# Reading the interface between a helical minibinder and a J domain-containing protein

The starting design is a 94-residue minibinder that lays two helices against its target, a J domain-containing protein from the DPANN group.

Target sequence: MVTIREHEFKQVIIRDSYNRRALQYTNKIISNLRKFGLTEDDIDISIEKITFRKAQASVSWYMLEEHLFFSYNGAGKFVENLAMVAEVMEYFTDMLSENKITPEKFVELFAEDNDILDQRKKAREIMGVEENSTDFEEIHKNYKKLSIEHHPDMPKGNTELFKKINNAHKVLRKELNEA

Starting design: SEEERIEYFRRRLERLLRRARRDADQLVRFAIFLARILRDQLRKILRNRDEDNREEGLRELRETARDDARFMIRALMKFIRKKARQFMQIVRDL

Predicted complex (target, then binder):
Amino acid sequence: MVTIREHEFKQVIIRDSYNRRALQYTNKIISNLRKFGLTEDDIDISIEKITFRKAQASVSWYMLEEHLFFSYNGAGKFVENLAMVAEVMEYFTDMLSENKITPEKFVELFAEDNDILDQRKKAREIMGVEENSTDFEEIHKNYKKLSIEHHPDMPKGNTELFKKINNAHKVLRKELNEA
Amino acid sequence: SEEERIEYFRRRLERLLRRARRDADQLVRFAIFLARILRDQLRKILRNRDEDNREEGLRELRETARDDARFMIRALMKFIRKKARQFMQIVRDL
């Protein structure tokens, strides 16, 4: 038994049918979140090509002007972690649907915390803009410049820095609601 | 050029309006979700044959409805403040 958000969940062991089960769990998460009127564009679920490999599973979604998030890495396989994400999401979405928790409590349980604020701050540092900048055209312009400069095929290329640049741009695009 | 600055401002404003429409639609859909929950709870309460249990259920439902309304008002205010802040930033950048 594993305690998550003050509720106990049974951690399952999965030994076969990894890809089929991963697809089933993904569809289950989407189905439960769609109860709130979300579309698939509002939902982002982690993808792992090798579903029996140890990897974190996560879901994030946007609703009510909030970025909501849950992740799990307590099991030895991605598919097992994804199964736990599906179970947690089912439990709490059912609790909200049955009026057993309030919308405020649901948002509180899954709201991204100070970590996302730090990610946004660090992303602006990487993009070379002011800490509170909302000028996405400047951000995108700097992203293009940095991506070319640090591309792995360039003399000063750096694969790790290139990945950080791409991730920083994604974080800010999501925050500022840019396509 | 001034023409380029005006076009940049216009594009940012158009993006803000598109996102405001999308976010407003999501608020409406969530309000409908909450209303559906209340409707389903009401149906369940009315099936109970015990009058005391029905009265207790109705009292709880009214409190939930009030809390849901307050929640949606707060969510709407957050939406308005966020879009107003984004608009003012566009104006300041002009």

At the center, binder Phe30 and Phe33 on helix 1 and Phe71 on helix 2 cover a largely nonpolar target patch that includes Phe36, Leu64, Leu96 and Pro103. Further along helix 2, binder Lys78, Lys82 and Lys83 face an acidic stretch of the target, Glu65 and Glu66. The early turns of helix 1 reach target Asp135, Glu137 and Glu178.

All structures here, and all verdicts on whether binding rises, falls or holds, come from computation rather than measurement. Each mutant is made from the best design so far, called the working design, and compared with it.

## The polar rim

What happens with Lys82Arg, which exchanges one positive side chain for another on helix 2?

Result: Predicted affinity is about the same, and the working design stays as it is. Binder Lys82 forms a salt bridge with target Glu65. Arginine keeps that bridge and also lies against target Tyr62 and hydrogen-bonds to it, but the added contacts bring no evident advantage.

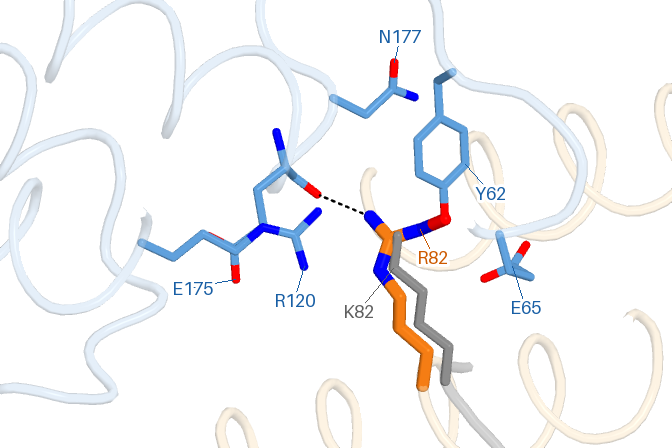
Lys82Arg, with the old side chain in gray, the new one in orange and target residues, including Tyr62 and Glu65, in blue. Throughout, dashed lines are the polar contacts of just the one model drawn; the discussion ignores those that don't recur across predictions.

How does the opposite exchange, Arg74Lys, fare earlier in the same helix?

Result: The calculation has no clear preference, so arginine stays. Binder Arg74 makes a salt bridge with target Glu104, which the shorter lysine hardly reaches. This suggests that the bridge contributes little.

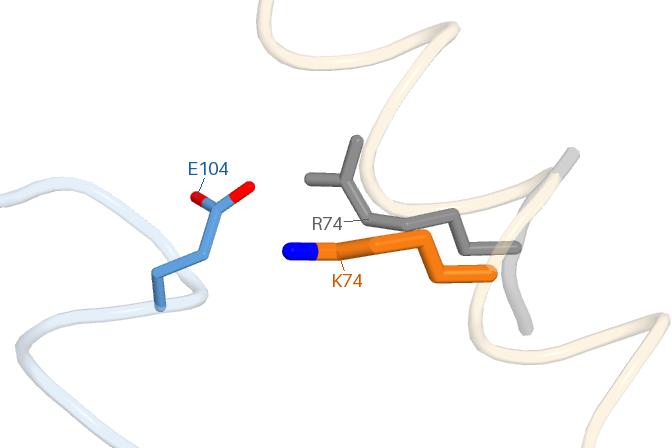
Arg74Lys beside target Glu104.

What does Tyr8His do near the start of helix 1?

Result: It leaves predicted affinity essentially unchanged and is not kept. Binder Tyr8 hydrogen-bonds to target Asp135 and rests against Glu137. Histidine does both and adds a hydrogen bond to Glu137, while binder Arg12 gains contact with Asp135. Either polar ring seems to serve.

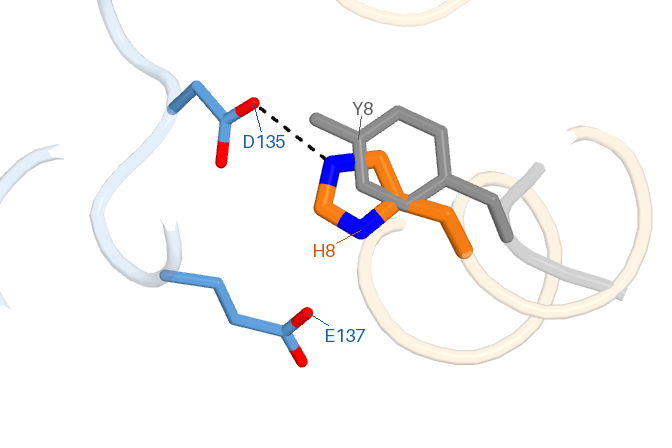
Tyr8His with target Asp135 and Glu137.

What if Gln41Val on helix 1 is combined with Arg74Glu on helix 2?

Result: The mutant is strongly disfavored by the calculation and is dropped. In the working design, binder Gln41 touches target Asn99 and binder Arg74 pairs with target Glu104; the mutant cannot be placed reliably on the target. A glutamate facing Glu104 may repel it, a harsher change than merely loosening a salt bridge, and valine is a poor helix former. Either substitution could be responsible.

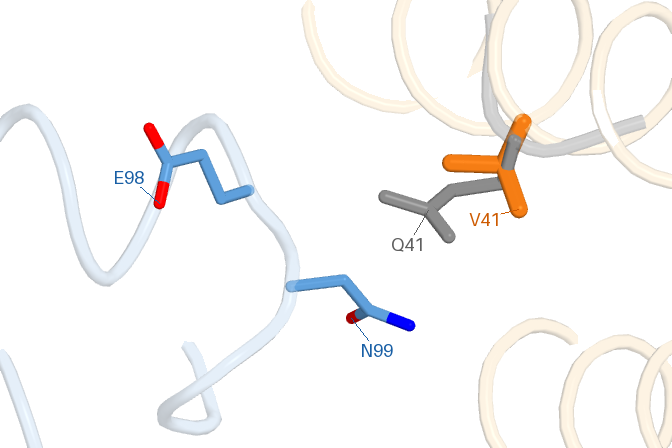
Gln41Val, laid onto the working design's pose, with target Glu98 and Asn99.

## The nonpolar center and its neighbors

What follows when Phe33Ile puts a branched side chain in place of a ring on helix 1?

Result: Predicted affinity decreases sharply, and phenylalanine is retained. Binder Phe33 lies against target Lys35, Phe36, Leu96 and Ser97, spanning two target helices. The mutant has no trustworthy bound model. Isoleucine is also hydrophobic, so the site probably needs the reach and flat face of the ring.

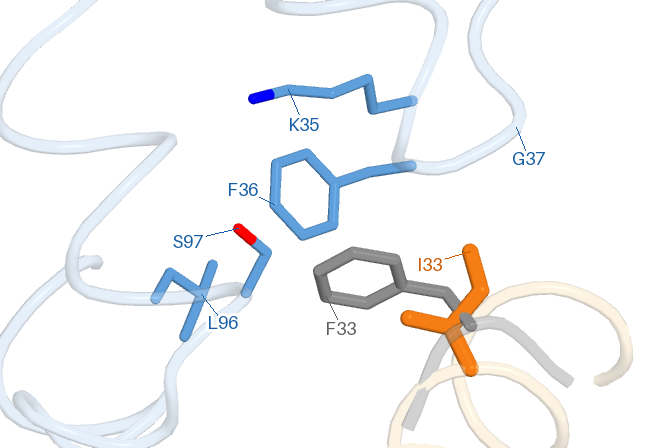
Phe33Ile among target Lys35, Phe36, Leu96 and Ser97.

How do Thr64Leu and Phe71Met, both on helix 2, fare together?

Result: The calculation disfavors the pair, and neither is kept. Binder residue 64 only grazes target Asn99, as threonine or as leucine. Met71 meets the same target residues as Phe71, namely Leu64, Pro103 and Glu104. Elsewhere, binder Asp23 gains a hydrogen bond to target Asn177, but binder Gln26 loses its bond to the target Leu64 backbone, and binder Leu34 and Ile37 lose touch with target Pro103 and Ser97, respectively. Helix 1 appears less well seated, though the effect cannot be assigned to one substitution.

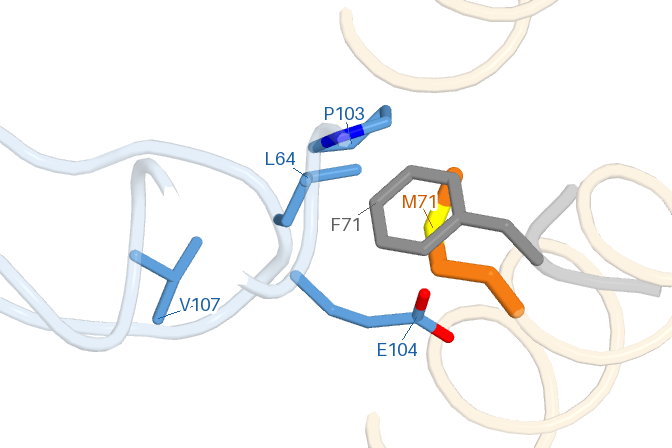
Phe71Met with target Leu64, Pro103, Glu104 and Val107.

What is the effect of Phe30Val, in the middle of helix 1?

Result: A large decrease in predicted affinity rules it out. Binder Phe30 nestles among target Phe36, Met63, Leu64, Leu96 and Pro103. No dependable bound arrangement emerges with valine, which is presumably too small to bridge these nonpolar side chains.

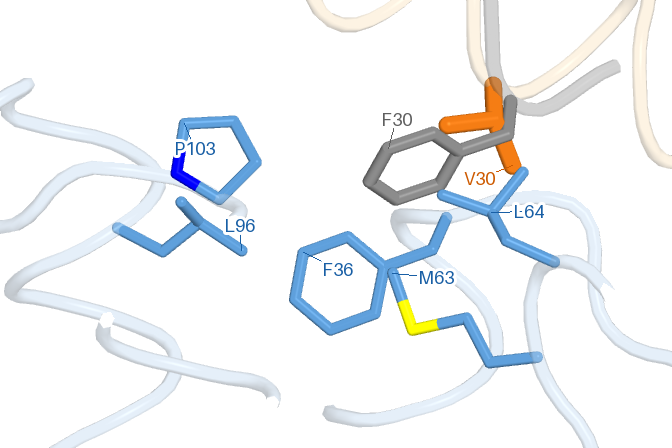
Phe30Val amid target Phe36, Met63, Leu64, Leu96 and Pro103.

What does Arg19Lys change, a few turns back along helix 1?

Result: Predicted affinity holds about level, and the working design keeps arginine. Binder Arg19 lies against target Asn177 and hydrogen-bonds to its backbone, whereas lysine only brushes target Tyr62. Binder Asp23 gains a hydrogen bond to that tyrosine, and binder Lys82 loses its salt bridge with target Glu65. These changes may offset one another, or each may matter little.

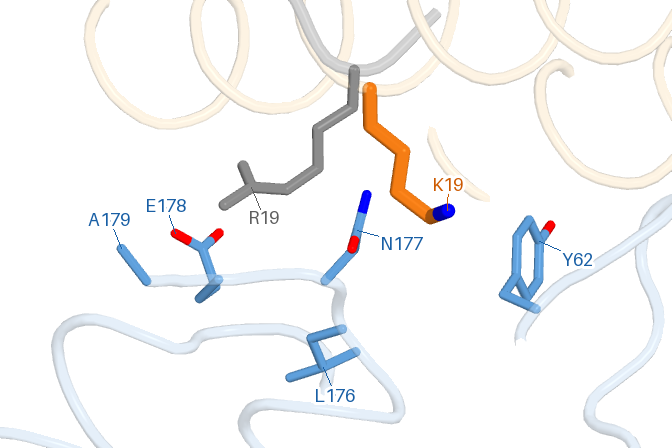
Arg19Lys near target Tyr62, Asn177 and Glu178.

How does helix 1 respond to Asp23Thr together with Phe30Tyr?

Result: This mutant is heavily disfavored by the calculation and is set aside. Binder Asp23 sits against the like-charged target Glu65, and binder Phe30 occupies the nonpolar patch. The mutant's placement is too uncertain to show new contacts. Tyrosine's hydroxyl could be costly to bury, which would fit the sensitivity of position 30 to valine, but a role for Asp23Thr cannot be excluded.

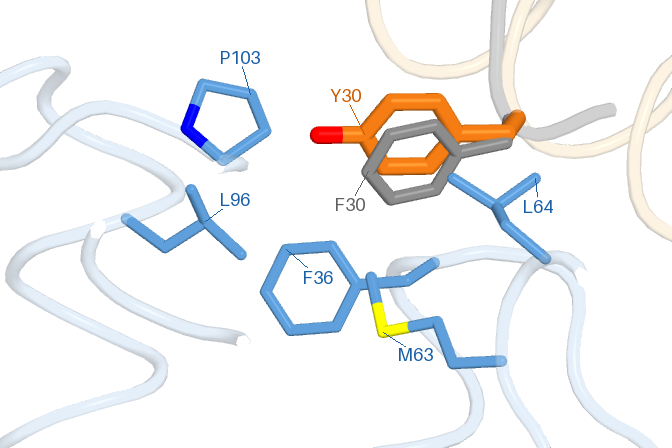
Phe30Tyr with target Phe36, Met63, Leu64, Leu96 and Pro103.

What comes of Gln26Ser, one turn from binder Phe30?

Result: Predicted affinity decreases, so glutamine remains. Binder Gln26 contacts target Leu38 and Met63 and hydrogen-bonds to the target backbone at Tyr62 and Leu64. Serine makes only a glancing contact with Leu38, and binder Ile37 also parts from target Asn99. The likely problem is length, since serine is polar but cannot reach as far as glutamine's amide.

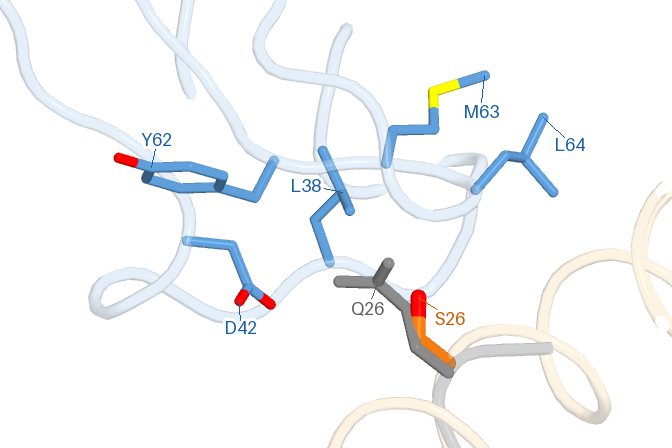
Gln26Ser with target Leu38, Tyr62, Met63 and Leu64.

## The target's acidic stretches

What happens when Lys83His puts a mostly neutral ring on helix 2?

Result: Predicted affinity increases, and this mutant becomes the working design. Binder Lys83 forms a salt bridge with target Glu65, while histidine has no lasting contact with the target. Meanwhile, binder Phe71 gains contact with target Val107. Helix 2 may settle better onto the nonpolar patch, but the contacts at position 83 do not themselves explain the gain.

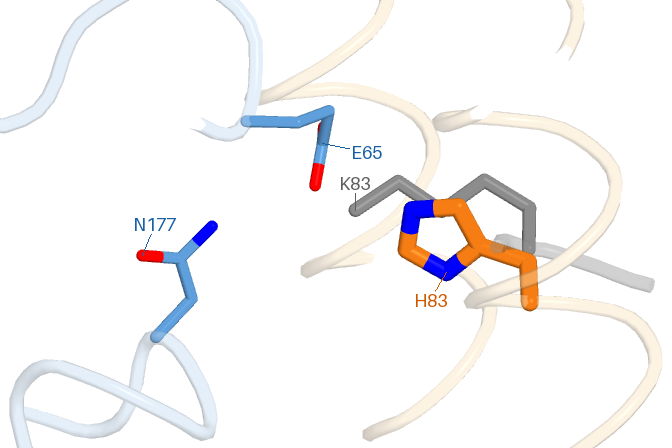
Lys83His with target Glu65 and Asn177.

On this new background, what do Tyr8His and Leu17Ala do in helix 1?

Result: The calculation rates the mutant about equal to the working design, and neither substitution is carried forward. Here binder Tyr8 hydrogen-bonds to target Asp135; histidine keeps that bond and also touches and hydrogen-bonds to target Glu137. Binder position 17 makes no persistent target contact in either form. Further hydrogen bonds appear, from binder Thr64 to target Asn99 and from binder Gln89 to the target backbone at Asn132 and Thr134. Exposed hydrogen bonds compete with water, which may be why they add so little.

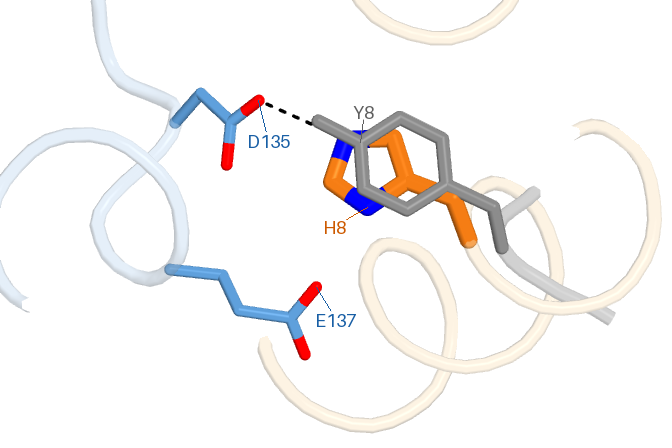
Tyr8His beside target Asp135 and Glu137.

How does a charge reversal on helix 2, Lys82Asp, turn out?

Result: It is favored by the calculation and joins His83 in the working design. Binder Lys82 at this stage hydrogen-bonds to target Tyr62 and pairs with Glu65. Aspartate gives up both and puts its negative charge near that glutamate, which would ordinarily be a cost.

The explanation may lie in the surrounding rearrangement. Binder Arg22 comes against target Tyr62, binder Asp23 comes against target Glu65, and binder Lys78 hydrogen-bonds to the Glu65 backbone. These gains may outweigh the losses, as binder Gln26 leaves target Leu38 and Met63, and binder Phe30 also leaves Met63.

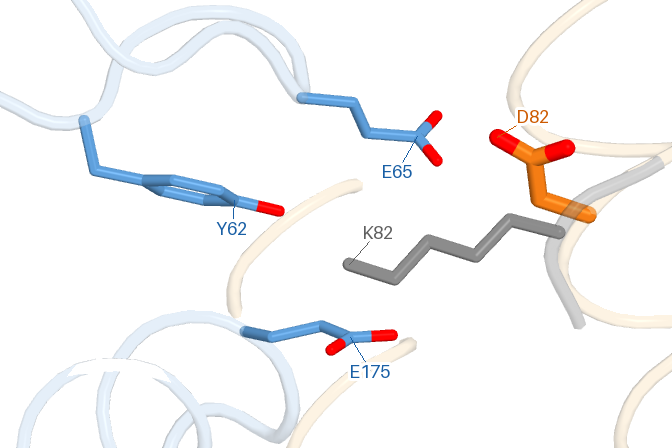
Lys82Asp with target Tyr62, Glu65 and Glu175.

What if Asp82Arg makes that position positive again?

Result: Predicted affinity decreases, and Asp82 stays. Arginine replaces the like-charge approach to target Glu65 with a salt bridge, and hydrogen-bonds to target Tyr62 and the Glu175 backbone. Binder Arg12, Arg19 and Gln26 also gain contacts with target Asp135, Glu178 and Leu38, respectively. However, binder Arg22 loses its contact with Tyr62, and binder Asp23 loses both its hydrogen bond to Tyr62 and its contact with Glu65.

Lysine and arginine rate alike in the starting design, and each falls behind aspartate. One inference is that a long positive side chain here competes with helix 1 for target Tyr62 and Glu65.

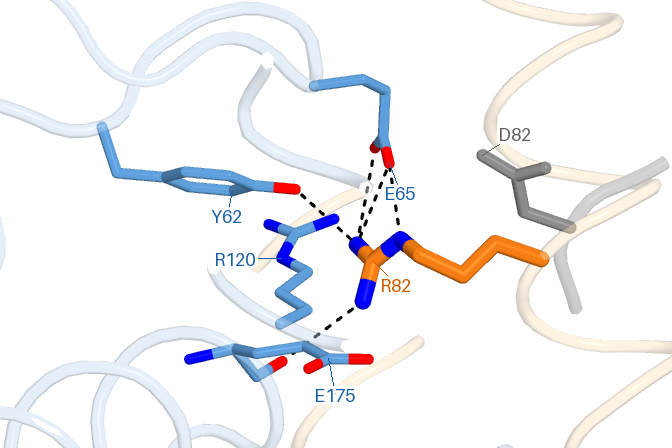
Asp82Arg with target Tyr62, Glu65, Arg120 and Glu175.

What does Arg22Tyr do on the helix 1 side of this region?

Result: The calculation strongly disfavors it, so arginine is retained. Binder Arg22 forms a salt bridge with target Asp42, lies along Tyr62 and Asn177, and hydrogen-bonds to Asn177. The mutant yields no reliable complex. A rigid, neutral ring probably cannot supply the same combination of charge and flexible reach.

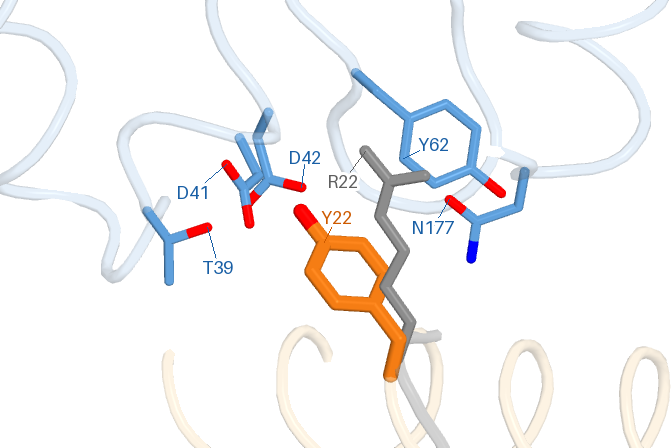
Arg22Tyr, laid onto the working design's pose, with target Asp42, Tyr62 and Asn177.

## The edge around target Asn99 and Glu104

How does Arg74Lys fare now that the binder carries Asp82 and His83?

Result: Once again predicted affinity scarcely moves, and Arg74 stays. Its salt bridge with target Glu104 dwindles to a faint contact with lysine, and binder Phe33 loses touch with target Ser97. The bridge appears dispensable in both backgrounds.

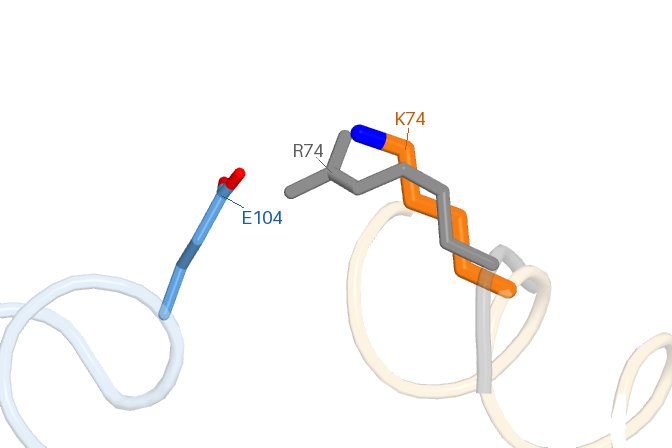
Arg74Lys with target Glu104.

What is the effect of Gln41Ser on helix 1 together with Asp68His on helix 2?

Result: Predicted affinity increases, and both enter the working design. Binder Gln41 rests against target Asn99 and hydrogen-bonds to it and to the Glu98 backbone, while serine keeps no regular contact. Binder Asp68 only skims target Pro103, whereas histidine settles against it. Binder Thr64 gains a hydrogen bond to target Asn99, and binder Arg12 gains contact with target Asp135. A ring plausibly suits proline's nonpolar surface better than a carboxylate does, but neither substitution is tested alone, so the credit belongs to the pair.

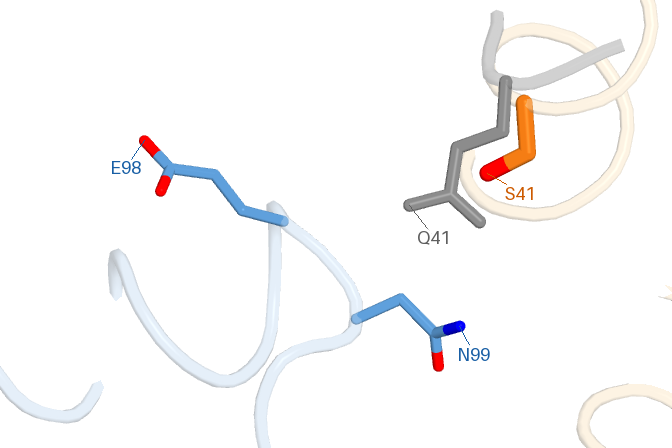
Gln41Ser with target Glu98 and Asn99.

## The whole interface

The best design overall carries Gln41Ser, Asp68His, Lys82Asp and Lys83His. The calculation strongly favors it over the starting design and models its interface with confidence.

Final design: SEEERIEYFRRRLERLLRRARRDADQLVRFAIFLARILRDSLRKILRNRDEDNREEGLRELRETARDHARFMIRALMKFIRDHARQFMQIVRDL

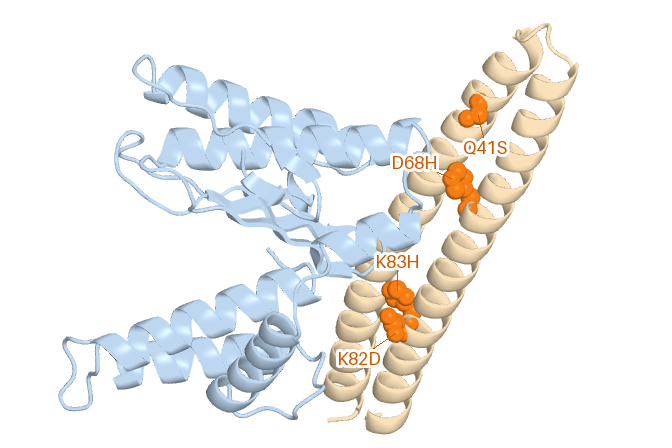
The whole final complex, with the target in pale blue, the binder in pale orange and the side chains that differ from the start as orange spheres.

Against this target, the predictions favor phenylalanine at binder positions 30 and 33, covering the patch around target Phe36 and Leu96. Beside them, they favor long polar side chains: binder Gln26 reaching the target backbone at Tyr62 and Leu64, and binder Arg22 reaching target Asp42, Tyr62 and Asn177. Keeping binder Phe71 and combining Ser41 with His68 are also supported, though only by paired substitutions. Near target Glu65, the calculation prefers aspartate at binder position 82 and histidine at 83 to the positive residues tried, despite the salt bridges those can form. Binder positions 8, 19 and 74 tolerate the conservative substitutions tested.

The predictions argue against smaller aliphatic side chains at binder positions 30 and 33, a short one at 26, tyrosine at 22, and lysine or arginine at 82. They also disfavor Gln41Val with Arg74Glu, Asp23Thr with Phe30Tyr, and Thr64Leu with Phe71Met. Overall, they reward a well-seated aromatic center and its polar neighbors more consistently than extra hydrogen bonds or salt bridges at the rim.